# Reshaping a minibinder against a ring-hydroxylating dioxygenase β subunit

The binder covers a surface of a bacterial ring-hydroxylating dioxygenase β subunit where an arginine-rich helix lies beside several loops. This surface offers positive charges, exposed backbone groups and small nonpolar patches. All structures and binding effects described here come from computation rather than experiment.

Target sequence: MVSDPLLRQISDFIHHEARLCDESRYAEWEALWTEDGHYWVPRSDGLDPEKQVSHINDNRRRIHTRIAQLLTGTRHSQTPPSPMRRVVSGIVVEAIDGNDYVVGSNFILLELAIQSTRDVHVWGGRITHRLRQAGDGWLMAAKKVVLVDGDEPIPNISFLI

Starting minibinder, 63 residues: MKYYSYKEILEGAEELYKKYPNGEYAQDLKIIINNLKFFGPDGDDQEYLRVLYDYYQYVKENQ

Structure prediction before any mutation:
């Protein structure tokens, strides 16, 4: 498959990306994206985004707009950011496409819904990252998050999932 | 080329959601509303508003 050092680099990126999300480090998170980036949270796996609305379906320009909105929040629904902590596990390189590595993983996230109920919400599902080698490092060309309950009535996603 | 109105989509989706809060398409409507409200009237371009309009029209026609 891939060498252990390469898998370690990929895992390090994925854990770094997760930490930026948990800590709401929006500008650093945006900097991870390629110019052809795609951030996608469908209602369920395998859905055609042209036939059913997704929770999130952003090209690079909308990723920027989302981050700008989170940074300037207007103080109505994004401030303060939810305290969050997630565990990412089961990291597997599923495919290699030139300089792109398609990487699957699972996650469980605890989120304090600080702007609403103030309950701890549990989020969980499968992540697919498309990671691109770039110089000495890595960039993110795609992030797809399929939530276990994504096709159920779920709270609004006002944070980096 | 058609102009897609943020206000028309948002108000239409909210009206349908109030009318059918437990309907088959209630979750679609909530997602449309939440996305529009998150970005605001100047946040989405016409291409994305067309996408939301198409979803909204499908829901409206199938309620």
């Amino acid at each position: 498959m891939v060498s252990d050092p390469l898998l370690r680099q990929i895992s390090d990126f994925i854990h770094h990306e997760a930490r930026l999300c948990d800590e709401s480090r929006y500008a650093e998170w945006e900097a991870l994206w390629t110019e052809d980036g795609h951030y996608w949270v469908p209602r369920s796996d395998g859905l055609d985004p042209e036939k059913q609305v997704s929770h999130i379906n952003d090209n690079r320009r909308r990723i920027h707009t989302r981050i700008a909105q989170l940074l300037t929040g207007t103080r109505h629904s994004q401030t303060p950011p939810s305290p969050m902590r997630r565990v990412v596990s089961g990291i597997v390189v599923e495919a290699i496409d030139g300089n792109d590595y398609v990487v699957g993983s699972n996650f469980i996230l605890l989120e304090l819904a600080i702007q609403s109920t103030r309950d701890v919400h549990v989020w969980g599902g499968r992540i697919t990252h498309r990671l691109r080698q770039a110089g000495d490092g890595w960039l993110m060309a795609a992030k797809k998050v399929v939530l276990v309950d994504g096709d159920e009535p779920i709270p609004n996603i006002s944070f980096l999932i | 080329m058609k102009y897609y109105s943020y206000k028309e989509i948002l108000e239409g989706a909210e009206e349908l959601y109030k009318k059918y809060p437990n309907g088959e398409y209630a979750q679609d409507l909530k997602i449309i509303i939440n996305n529009l409200k998150f970005f605001g009237p100047d946040g989405d371009d016409q291409e994305y508003l067309r996408v939301l309009y198409d979803y909204y029209q499908y829901v409206k026609e199938n309620q």

Along the binder's second helix, Q27, D28 and I31 gather around target R43, while F38 and F39 lie against the target helix. Binder loop residues D44 and D45 pair with target R62 and R61, and the third helix contributes Y48 and Y55. Each step modifies the baseline, the best design so far.

## Step 1: F38Y+D44G

With F38Y+D44G, the binder is predicted to grip the target far less well. Binder F38 lies against target R66, Q69, L70 and Q78, whereas tyrosine keeps only R66. Glycine in the binder loop removes the salt bridge to target R62. Either loss could matter, and neither change is kept.

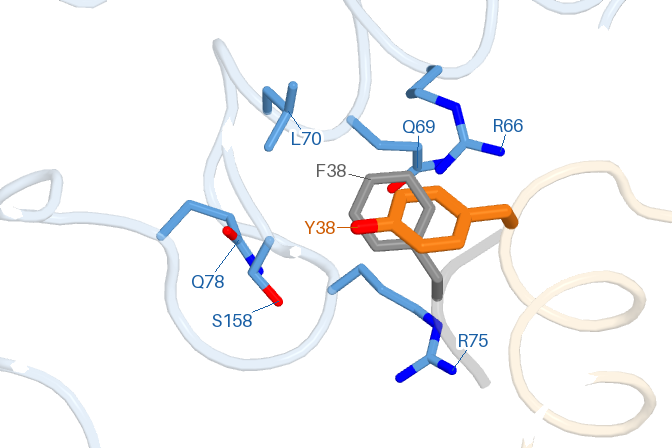
F38Y, with the old side chain gray, the new one orange, and target residues including R66, Q69, L70 and Q78 blue. These views use one predicted model apiece and draw its polar contacts as dashes; a bond that most other predictions lack is treated as absent in the text.

## Step 2: N34L+F38T+Y48S

The predicted effect of N34L+F38T+Y48S is a decrease in binding. Leucine preserves the contact with target N156, but T38 only grazes target R66, Q69 and R75, and S48 scarcely reaches target R62. The short side chains probably cover these arginines less well than the rings do. The baseline stands.

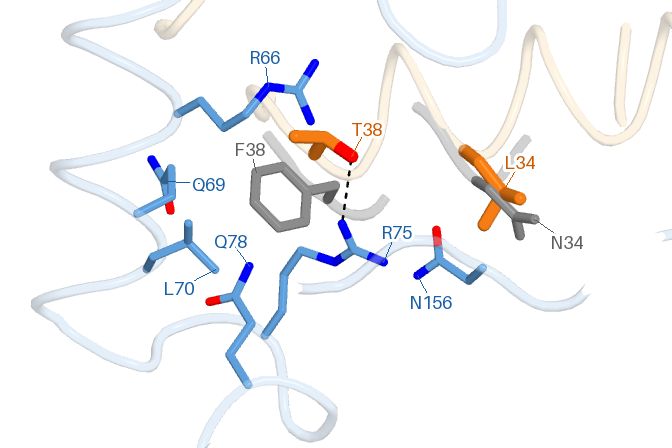
F38T and N34L near target R66, Q69, R75 and N156.

## Step 3: D28V+F39Y

In predicted affinity, D28V+F39Y falls far below the baseline and is dropped. Binder D28 ordinarily pairs with target R43, and F39 rests among target R62, T65 and R66. Valine removes a charge and tyrosine adds a hydroxyl, but the variant cannot be placed reliably, so its contacts are unknown.

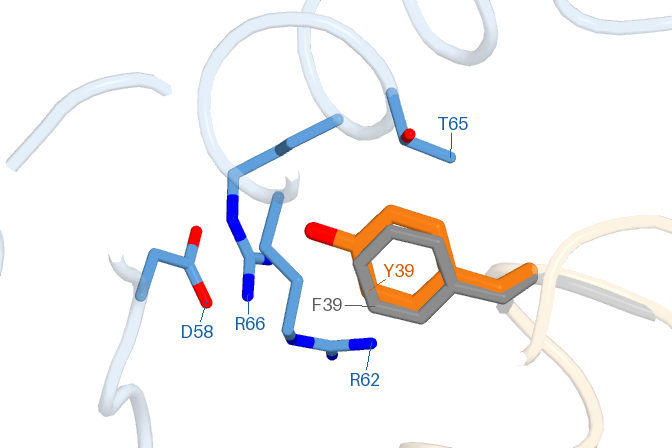
F39Y laid onto the baseline pose, beside target D58, R62, T65 and R66.

## Step 4: F39E+D45E+Y55L

With F39E+D45E+Y55L, the modelled grip is much weaker. The changes remove the binder's F39 ring, lengthen the acid paired with target R61, and replace a tyrosine that hydrogen-bonds to the backbone of target P49 and Q52. No dependable binding geometry emerges to separate these effects, and the set is discarded.

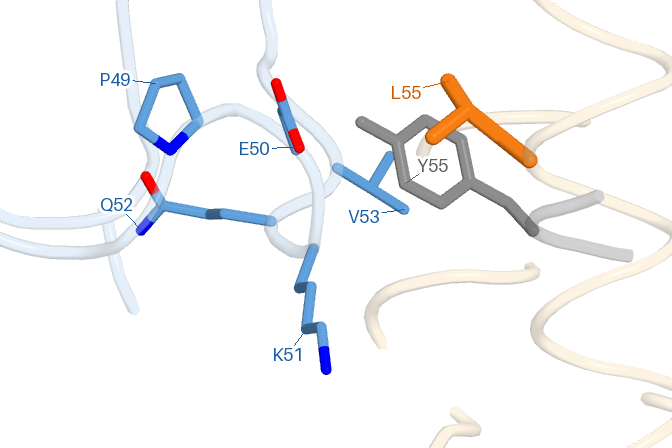
Y55L beside the target stretch from P49 to V53.

## Step 5: F38L+L52R

For F38L+L52R, computed binding shows a large decrease. Leucine replaces the ring against target R66 and Q69, while arginine adds positive charge at a third-helix position that only brushes target V53. That charge may suit a basic surface poorly, but the variant's placement is uncertain. Neither change is retained.

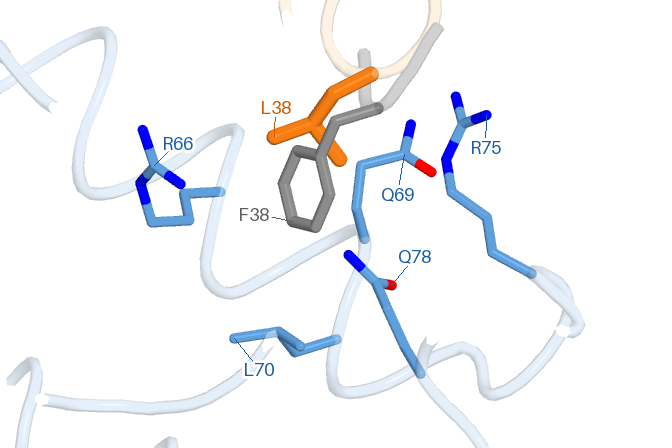
F38L among target R66, Q69, L70, R75 and Q78.

## Step 6: Q27K+F38A

Predicted affinity declines from the baseline with Q27K+F38A. Binder Q27 hydrogen-bonds to target R43 and the E152 backbone; lysine turns instead to target P153 and the D151 backbone. Alanine gives up most of the packing of binder F38. Both losses may contribute, and the starting design remains the baseline.

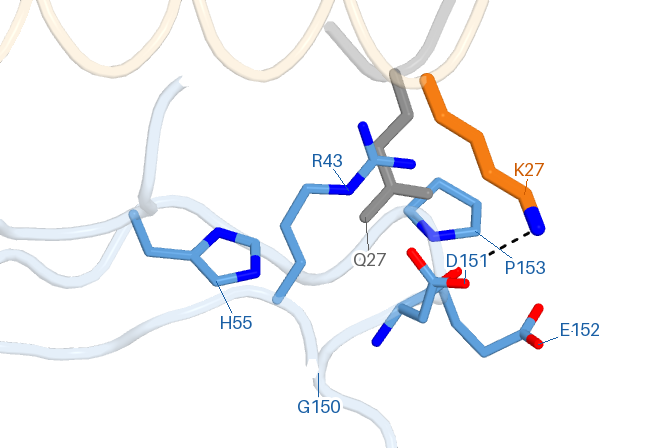
Q27K near target R43, D151, E152 and P153.

## Step 7: N34Y+V51K

With N34Y+V51K, the binder is predicted to hold the target better. Tyrosine keeps the contact with target N156, reaches H76 and hydrogen-bonds to the I157 backbone. On the binder's third helix, V51 has no lasting partner, whereas lysine forms a salt bridge with target E50. Either addition could explain the gain, and both are carried forward.

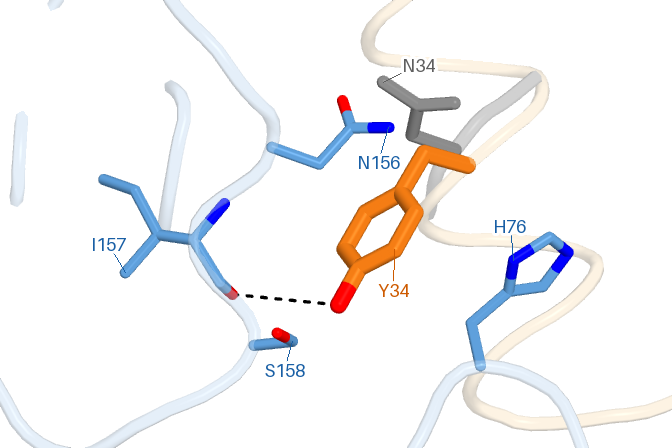
N34Y beside target H76, N156, I157 and S158.

## Step 8: F38Q+Y48N

The computed effect of F38Q+Y48N is reduced binding. Glutamine only skims target R66, Q69 and R75, in a region where phenylalanine packs closely. Binder N48 still touches target R62 but lacks the tyrosine's hydrogen bond to it. The pair is set aside, with the share of each change unresolved.

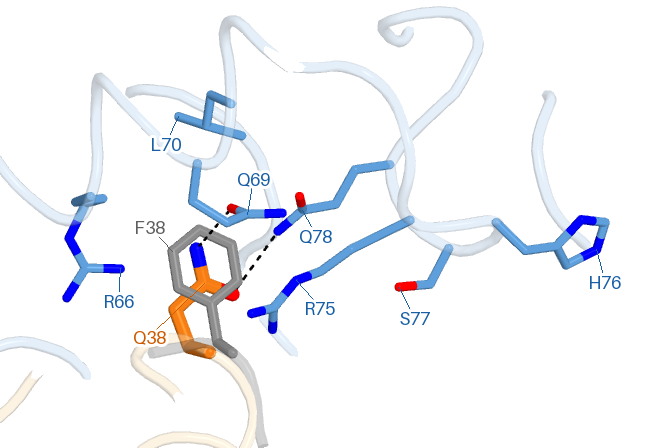
F38Q with target R66, Q69, L70, R75 and H76.

## Step 9: F38Q+G43F+Y56F

In predicted affinity, F38Q+G43F+Y56F improves on the baseline. Here Q38 exchanges ring packing for a hydrogen bond to target Q78. Binder G43 hardly meets target T65, but F43 lies against target R62, which loses its bonds to binder D44 and Y48. Binder position 56 makes no persistent contact before or after.

Because step 8 also contains F38Q, the different outcome traces to the accompanying changes, plausibly keeping Y48 and adding another ring against target R62. All three changes enter the baseline.

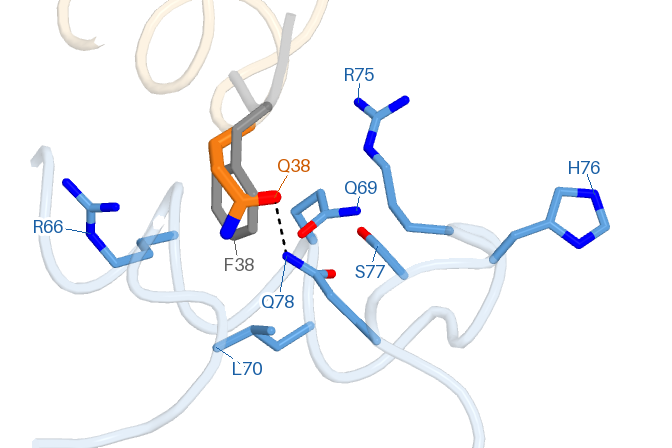
F38Q with target R66, Q69, H76 and Q78.

## Step 10: Q27K+Y34N

With Q27K+Y34N, the expected grip is weaker. Lysine replaces a hydrogen bond to target R43 with a nearby like charge, which is probably unfavorable. Asparagine retains target N156 but gives up the tyrosine's hydrogen bonds to target Q78 and the I157 backbone. The baseline is unchanged.

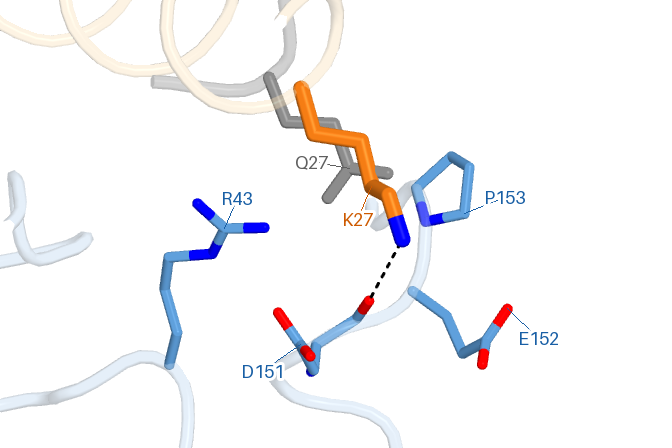
Q27K beside target R43 and the loop from D151 to P153.

## Step 11: I31H+Y34I

For I31H+Y34I, predicted binding is about the same. Histidine preserves the packing of binder I31 against target R43, V53 and H55, adding hydrogen bonds to H55 and the V53 backbone. Binder I34 keeps only target N156. Gains and losses may cancel, and the pair is not adopted.

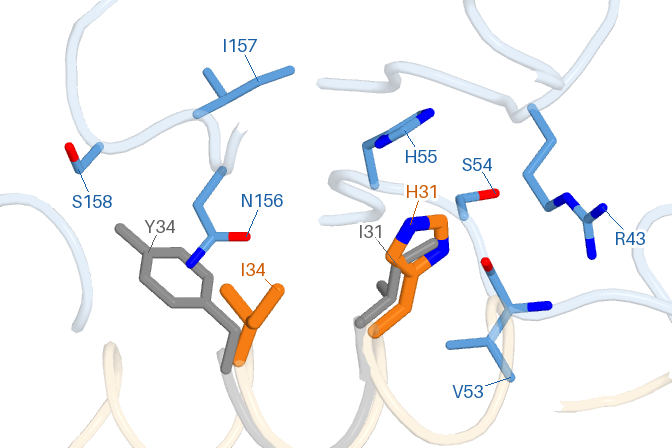
I31H and Y34I near target R43, V53, H55 and N156.

## Step 12: I31F+K37R

Modelled affinity drops far below the baseline with I31F+K37R. Phenylalanine meets the same target residues as isoleucine, and binder position 37 keeps its backbone hydrogen bond to target R75. Binder Y34 loses its bond to target Q78, and D28 its contact with target Q52, but the contacts do not explain so large a decline. Both changes are dropped.

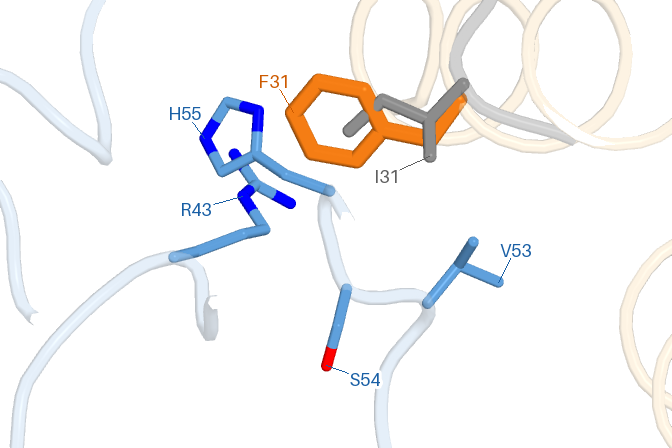
I31F against target R43, V53, S54 and H55.

## Step 13: G12S+Y34N

With G12S+Y34N, the binder is predicted to grip more tightly. Position 12, in the binder's first helix, has no stable target contact as either residue. Restoring N34 leaves that position touching only target N156, while binder Q38 switches its hydrogen bonding from target Q78 to R66, N156 and the I157 backbone.

This rearrangement may help, although a similar one brings no net gain in step 11. Y34N also accompanies a decline in step 10, so neither change can be credited alone. Both join the baseline.

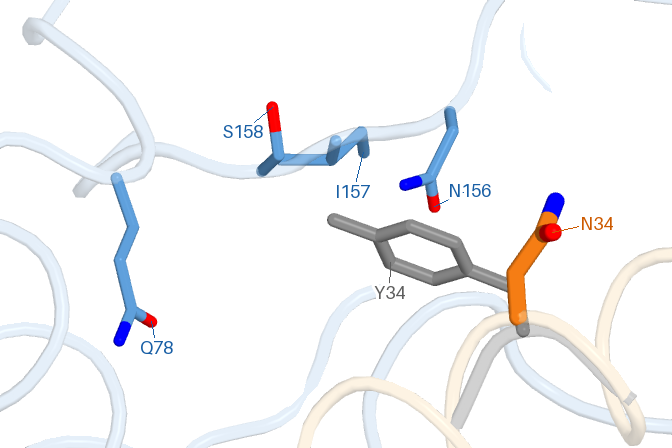
Y34N beside target Q78, N156, I157 and S158.

## Step 14: N34D+F39L+Y55Q

The predicted result of N34D+F39L+Y55Q is a large loss of binding. Binder F39 packs against target D58, R62, T65 and R66, whereas leucine meets only Q69, and the binder shifts on the surface. Binder D34 and Q55 keep target N156 and V53, respectively, but binder N35 loses its hydrogen bonds. The ring may help fix the binder's position. None of the changes is kept.

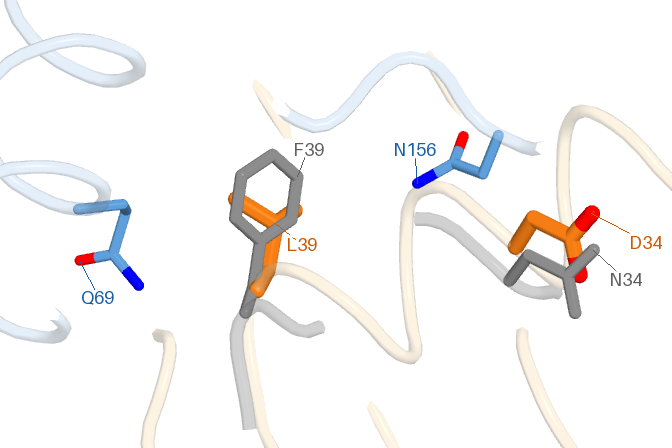
F39L and N34D near target Q69 and N156, with the old binder laid onto the new pose.

## Step 15: I31T+Y48D

In computed affinity, I31T+Y48D lies far below the baseline and is discarded. Threonine trades packing against target R43 for a hydrogen bond, and aspartate trades packing against target R62 for a salt bridge. Meanwhile, binder F43 and D45 lose their hold on R62. The new polar bonds apparently fail to compensate for the lost coverage.

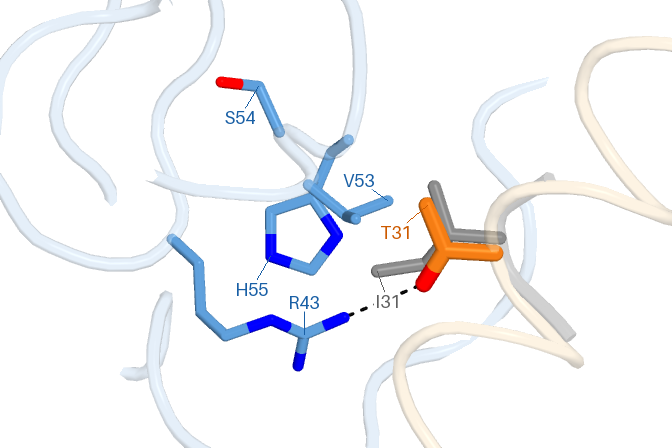
I31T among target R43, V53, S54 and H55.

## Step 16: I31Y+Q38D

With I31Y+Q38D, the predicted grip is far weaker. Tyrosine may crowd the isoleucine's site at target R43, V53 and H55. Aspartate is shorter than glutamine and lacks the amide that bonds to target R66, N156 and I157. With no reliable placement of the variant, these explanations remain tentative. The baseline stands.

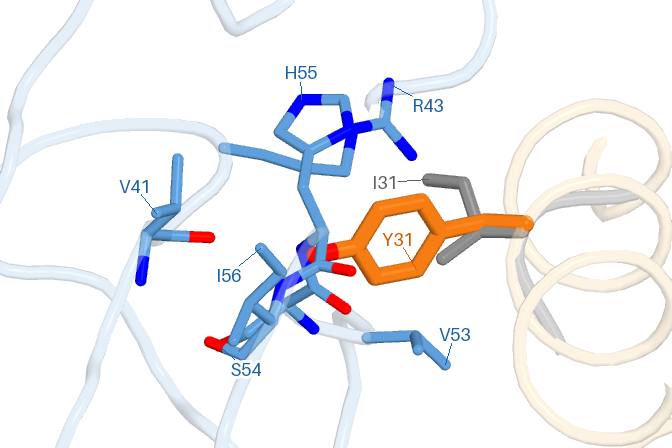
I31Y laid onto the baseline pose, near target V41, R43, V53 and H55.

## Step 17: I32Y+Y48H

For I32Y+Y48H, computed binding decreases sharply. In the baseline, binder I32 rests on target V53 and Y48 on target R62. The changes enlarge the first side chain and shrink the second, but yield no trustworthy complex from which to read a cause. Neither is retained.

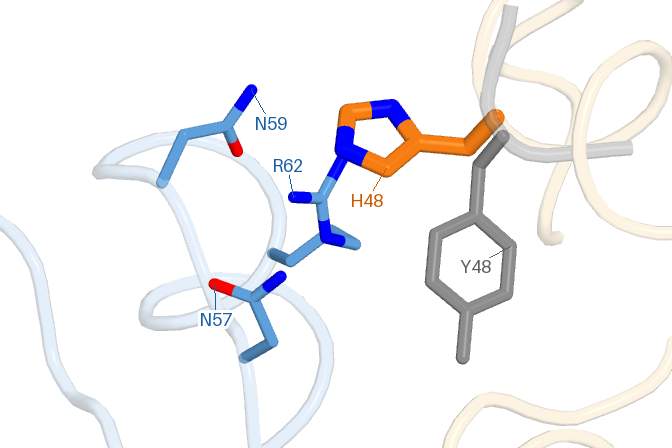
Y48H laid onto the baseline pose, beside target N57, N59 and R62.

## The resulting design

The best design comes from step 13 and is predicted to bind far better than the start, with a confidently modelled interface. It carries G12S+F38Q+G43F+V51K+Y56F, position 34 having returned to asparagine.

Final sequence: MKYYSYKEILESAEELYKKYPNGEYAQDLKIIINNLKQFGPDFDDQEYLRKLYDYFQYVKENQ

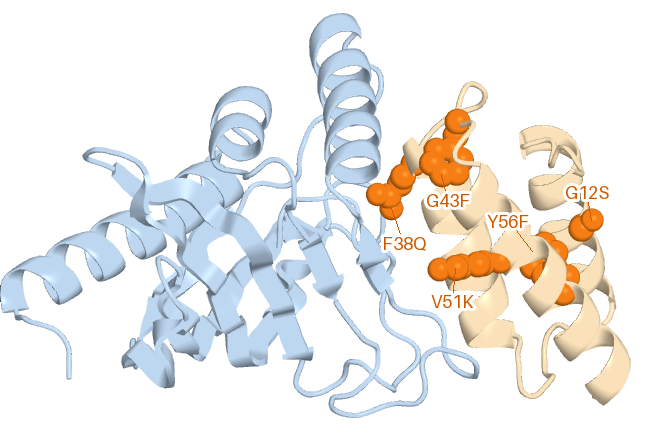
The final complex, with the target pale blue, the binder pale orange, and side chains that differ from the start as orange spheres.

## What this target wants from a binder

The predictions favor aromatic cover for the target's helical arginines, whose long side chains and flat charged ends offer packing surfaces. Binder F39 lies against target R62 and R66, with F43 and Y48 also on R62. At binder position 38, the favored designs use phenylalanine for packing or, alongside F43 and Y48, glutamine for hydrogen bonds.

At the target loops, they favor an acid at binder position 28 and a neutral glutamine at 27 beside target R43. A medium-sized side chain at binder position 31, isoleucine or possibly histidine, fits against target V53 and H55. Binder I32 and Y55 add cover for V53, and N35 hydrogen-bonds to target R66 and the H55 backbone. Binder position 34 appears more tolerant.

Since the changes come in groups, individual warnings are inferences. The predictions disfavor binders with lysine at 27, a large ring or threonine at 31, a short side chain at 38, or any tested replacement of F39 or Y48. They also disfavor exchanging those rings for acids, even on this positively charged surface.